Scientist: How does the starting minibinder sit on its target, an HTH hxlR-type domain-containing protein from Bacteroidota?

The target is: MKTKQQAIIEKICPLEFAVNTISGKWKIPIIWRINEGEKRPSEMLRGIVSVDRRVLNQQLKELEGDGILSKKSFNELPPRVEYTLTPLGEKLVEVLWKLNAWGELLMEEKANN

The starting design is: SLREERRLITERIERKKRLKPRVKRMRAEAIAKARRSGGDVAARMTQRAANLKEQVAMLDRMIARLRIARAEVRREMAAQGIQ

Colleague: Every structure and binding outcome here is computed from a model, not measured. The binder lays two helices against the target. On helix 1, L8 rests on target V49, E11 forms a salt bridge with target R33, and R15 and K16 pair with target E36, with R15 also reaching E38. Binder L19 lies against target E36 and W97, and R22 hydrogen bonds to the backbone of target N35.

On helix 2, Q55, M58 and L59 gather around the target's W97, while R61 and R65 form salt bridges with its E104.

Scientist: What does L52K do? That leucine on helix 2 has no steady contact with the target.

Colleague: The variant is more likely to bind, by the model, and becomes the incumbent, the design to beat. K52 forms a salt bridge with target E94, so the gain probably comes from placing a positive charge within reach of that carboxylate.

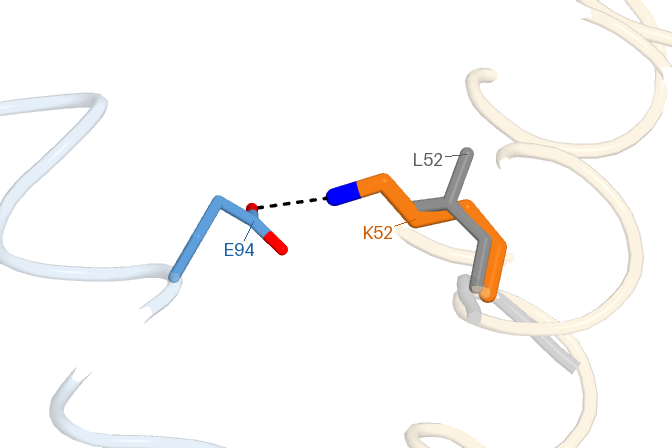
L52K beside target E94, with the old side chain in gray, the new one in orange and the target residue in blue. Only one of the repeated predictions is pictured each time, with dashes for its possible hydrogen bonds; the text counts only contacts that most of the models share.

Scientist: And E11A+M58Q? Binder E11 pairs with target R33 but sits near the like-charged E38, and M58 lies against target W97, N100 and A101.

Colleague: Together they are predicted to be helpful, and both carry forward. A11 has no lasting contact. Q58 stays against W97 and A101 and adds hydrogen bonds to N100 and the W97 backbone. Those bonds or the relief of repulsion near E38 could explain the gain, but neither substitution is tested alone.

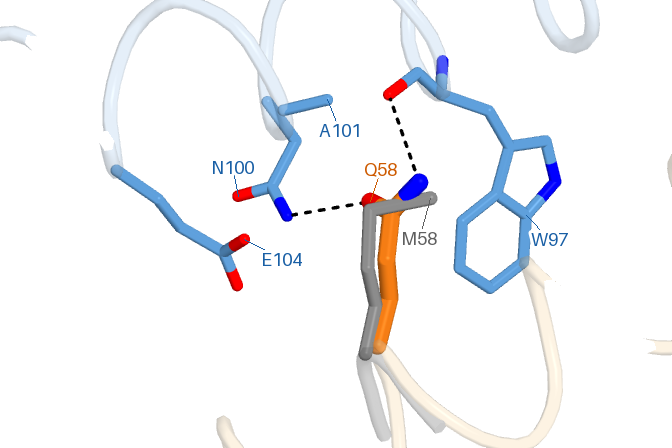
M58Q with target W97, N100, A101 and E104.

Scientist: R61 on helix 2 has a salt bridge to target E104. What happens with R61M?

Colleague: It is expected to be a much weaker binder, so the incumbent stays. The model finds no reliable placement for it. Methionine is long but uncharged, which suggests the attraction to E104 matters.

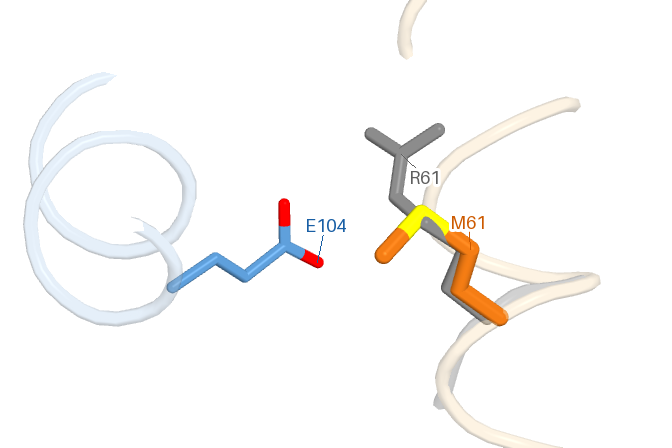
R61M laid onto the incumbent's pose, beside target E104.

Scientist: What about L59S, where the helix 2 leucine leans on target W97?

Colleague: That is predicted to be very harmful, and the binding pose becomes uncertain. Small, polar serine probably cannot cover the tryptophan ring as leucine does.

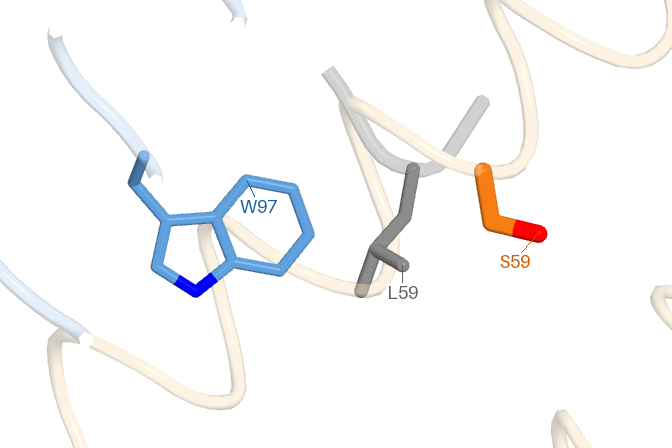
L59S next to target W97.

Scientist: E5Q+R6K changes helix 1 residues that make no steady target contact. How does it fare?

Colleague: The pair is predicted to be harmless but no help, so the incumbent is kept. Neither new side chain engages the target, which likely explains the indifference.

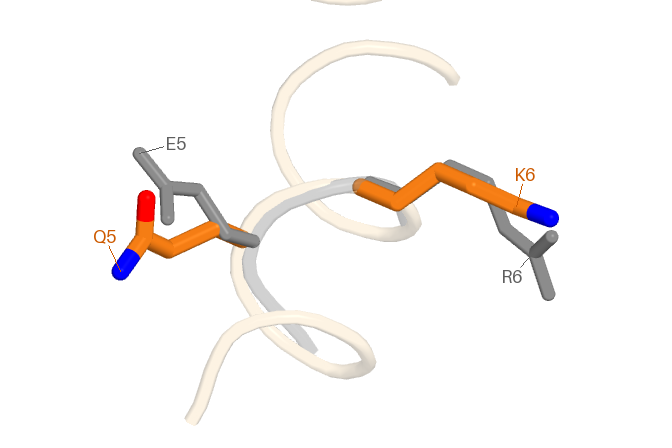
E5Q+R6K, with no target residue close enough to be drawn.

Scientist: And R65E? This helix 2 arginine lies against target E104 and forms a salt bridge with it.

Colleague: By the model, the variant is far less likely to bind, and no dependable pose emerges. Reversing the charge presumably turns attraction to E104 into repulsion.

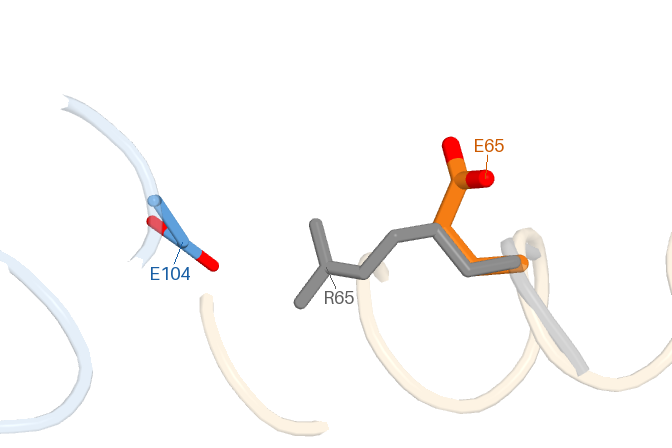
R65E superimposed on the incumbent's pose, with target E104.

Scientist: How does L59M do, at the leucine touching target W97?

Colleague: A much weaker binder is expected, with no convincing placement. Methionine is hydrophobic too, so taken with serine, this suggests the site favors leucine's branched shape as well as its greasiness.

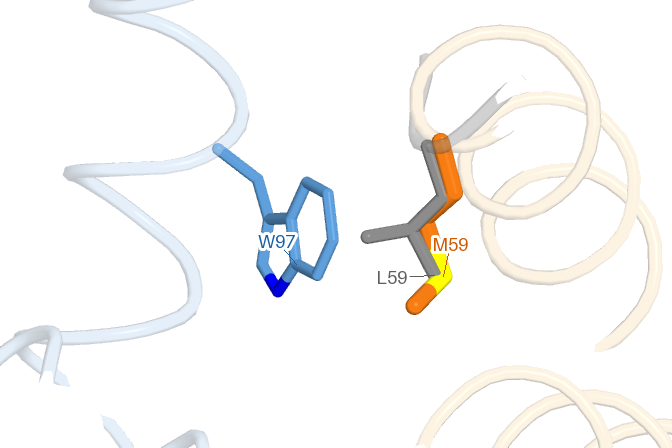
L59M overlaid on the incumbent's pose, beside target W97.

Scientist: What of L8K+R61V? Binder L8 now only grazes target R46, G47 and V49, while R61 pairs with E104.

Colleague: The combination is predicted to be very harmful, and its pose is unresolved. Losing the E104 salt bridge may be enough, as R61M suggests. Lysine near target R46 could add repulsion, but its share is unknown.

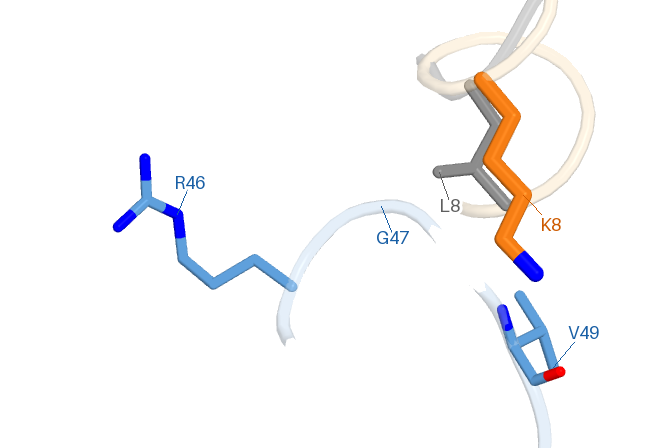
L8K laid onto the incumbent's pose, near target R46, G47 and V49.

Scientist: Consider R15P+L59M. Binder R15 pairs with target E36 and E38 and touches the like-charged R33, and L59 contacts W97.

Colleague: This variant is far less likely to bind, by the model. P15 touches E36 but the salt bridges are gone, and although M59 still meets W97, binder L19 loses its contact there. Proline may also distort helix 1. Since L59M is already damaging alone, the proline's cost is unclear.

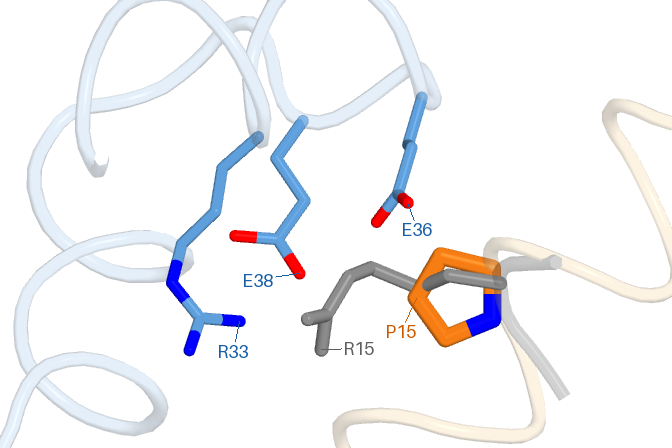
R15P with target R33, E36 and E38.

Scientist: And R12V+K16H, on helix 1? R12 sits near the target's positive R33, and K16 pairs with its E36.

Colleague: That is expected to bind much more weakly, and the model cannot place it with confidence. Histidine is shorter than lysine and mostly neutral, so a lost salt bridge is a plausible cause, though valine may contribute.

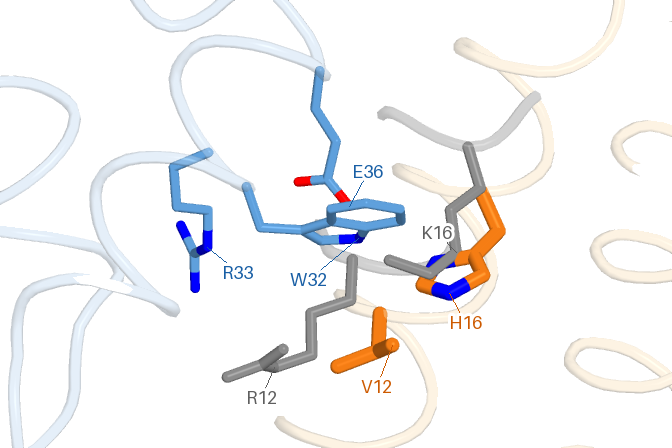
R12V+K16H with target W32, R33 and E36.

Scientist: What about K16F+R61E? The old residues pair with target E36 and E104, respectively.

Colleague: The prediction is that they are very harmful, leaving no trustworthy pose. Phenylalanine offers E36 no charge, and glutamate would likely repel E104, so both helices may lose their hold.

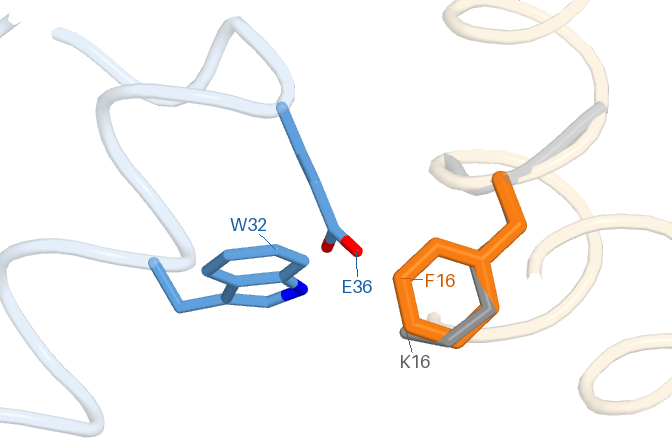
K16F superimposed on the incumbent's pose, with target W32 and E36.

Scientist: How about R12D+N51D? R12 is close to target R33, and N51 on helix 2 just brushes target K98.

Colleague: This variant is expected to be a stronger binder and becomes the incumbent. D51 forms a salt bridge with K98. D12 trades the like-charge neighbor R33 for another, target E36, and binder R15 stops resting against R33. The new bridge is the simplest explanation, but the substitutions arrive together, so the credit cannot be divided.

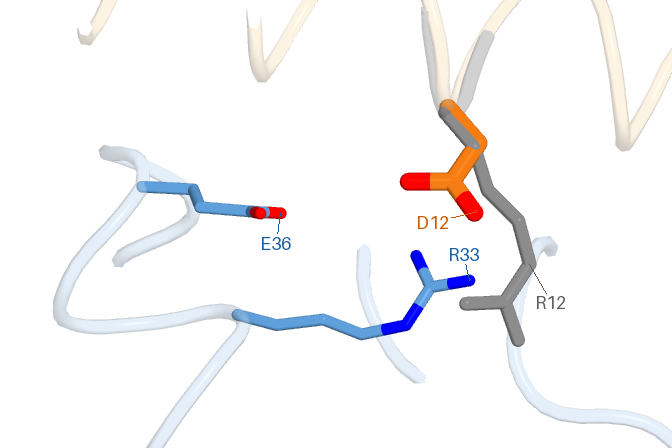
R12D with target R33 and E36.

Scientist: Binder Q58 touches target W97 and A101 and hydrogen bonds to N100 and the W97 backbone. What does Q58K do?

Colleague: Binding becomes far less likely, by the model, with no settled pose. Glutamine's amide can both donate and accept hydrogen bonds, whereas lysine only donates and brings a charge that may be hard to accommodate here.

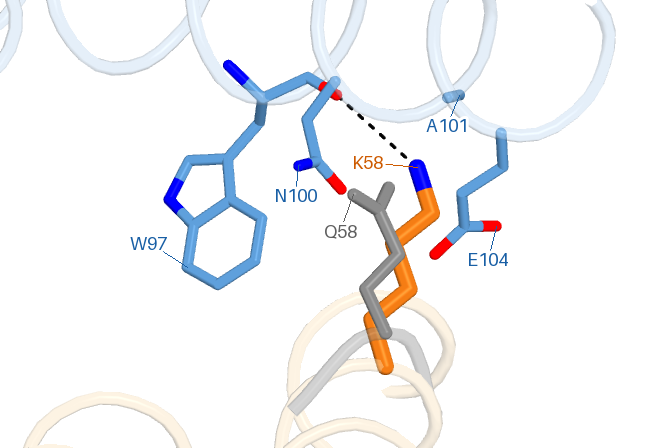
Q58K among target W97, N100, A101 and E104.

Scientist: And L19W, where the helix 1 leucine rests on target W97?

Colleague: It is predicted to be harmful. W19 lies against target N35 and E36 instead, and binder R22 loses its hydrogen bond to the N35 backbone. The larger ring probably does not fit leucine's space and disturbs its neighbor.

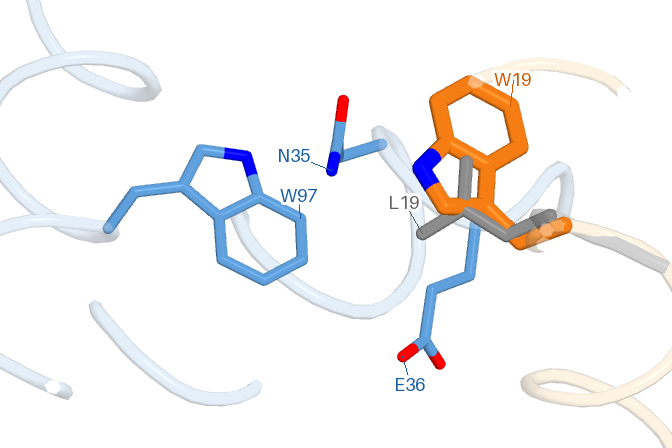
L19W with target N35, E36 and W97.

Scientist: What comes of Q55Y+Q58H? Binder Q55 hydrogen bonds to target E94 and W97, and Q58 to N100 and the W97 backbone.

Colleague: The variant is expected to be a far weaker binder, and its placement is uncertain. Rigid rings may crowd W97 and miss the hydrogen bonds the glutamines make, though either substitution could be responsible.

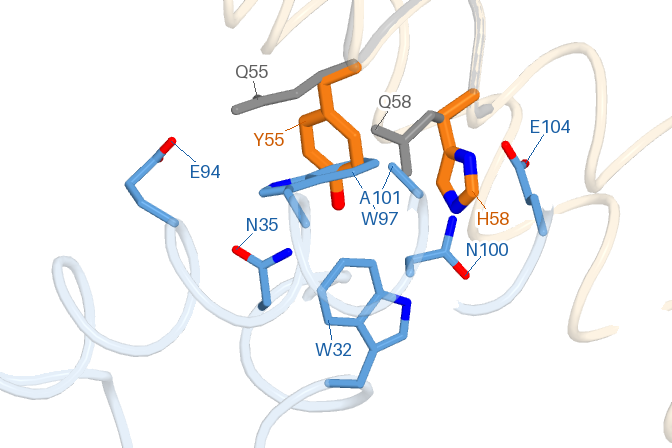
Q55Y+Q58H laid onto the incumbent's pose, with target residues including E94, W97, N100 and A101.

Scientist: And D12I+Q55Y? Binder D12 is near the target's negative E36, while Q55 lies against W97 and bonds to it and E94.

Colleague: That pair is predicted to be very harmful, without a reliable pose. Tyrosine at 55 is shared with the previous variant, which casts suspicion on it, but it is never tested alone.

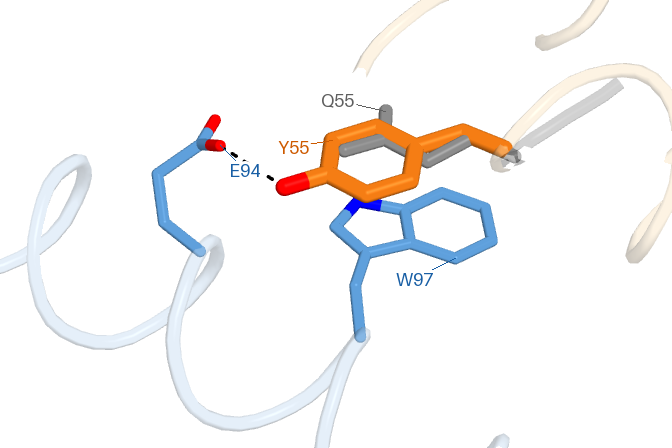
Q55Y beside target E94 and W97.

Scientist: Binder D51 forms a salt bridge with target K98. How does D51Y fare?

Colleague: By the model, it is less likely to bind. Y51 touches K98 without the charge pairing, and binder Q55 loses its hydrogen bond to W97. This supports the idea that K98 favors an acidic partner over mere contact.

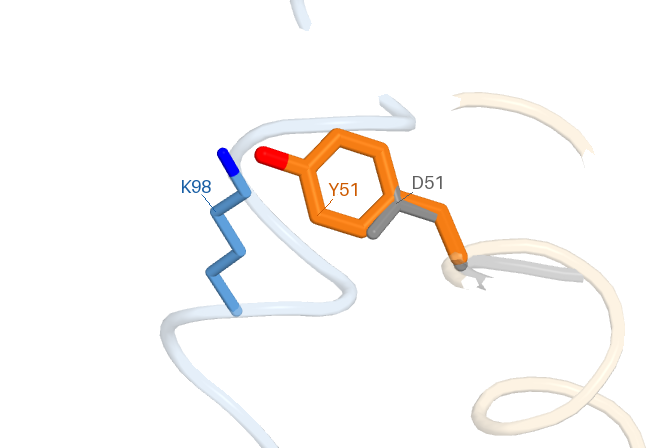
D51Y next to target K98.

Scientist: What about R22N+R61I? Binder R22 hydrogen bonds to the backbone of target N35, and R61 pairs with E104.

Colleague: A much weaker binder is expected, with no clear docking position. Asparagine may be too short to reach N35, but removing the charge at 61 could account for the result by itself.

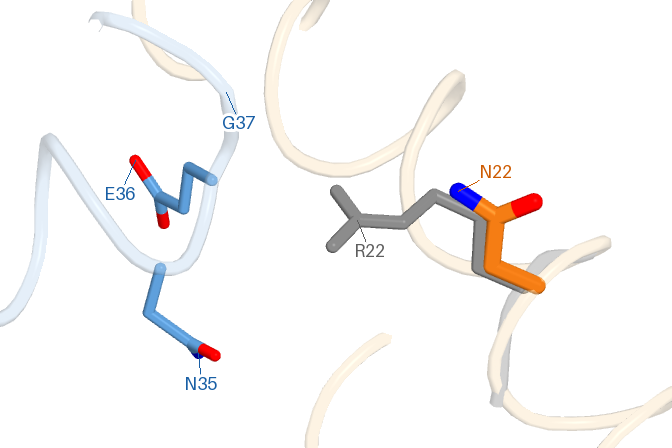
R22N overlaid on the incumbent's pose, with target N35, E36 and G37.

Scientist: Which design comes out best overall?

Colleague: The incumbent carrying E11A+R12D+N51D+L52K+M58Q, which by the model is far more likely to bind than the start and has a confidently predicted interface.

Its sequence is: SLREERRLITADIERKKRLKPRVKRMRAEAIAKARRSGGDVAARMTQRAADKKEQVAQLDRMIARLRIARAEVRREMAAQGIQ

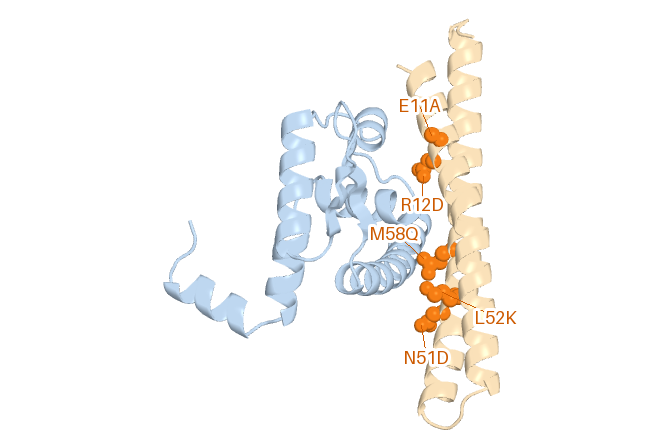
The whole final complex, with the target in pale blue, the binder in pale orange and side chains that differ from the start as orange spheres.

Scientist: So what does this target want from a binder?

Colleague: The predictions favor a close fit around target W97, with binder leucines at 19 and 59 and glutamines at 55 and 58 that combine packing with hydrogen bonds. Around that center they favor complementary charges: binder R15 and K16 toward the target's E36 and E38 patch, K52 toward E94, D51 toward K98, and R61 and R65 toward E104. Binder R22 adds a hydrogen bond to the target backbone. The evidence is clearest where a lone substitution tests the position, at 19, 51, 52, 58, 59, 61 and 65.

Binder positions 5 and 6 appear to tolerate mild changes. The predictions argue against neutralizing or reversing the charges facing E104, giving up the acid at 51, putting a bulky ring at 19 or lysine at 58, and replacing L59, even with something as similar as methionine.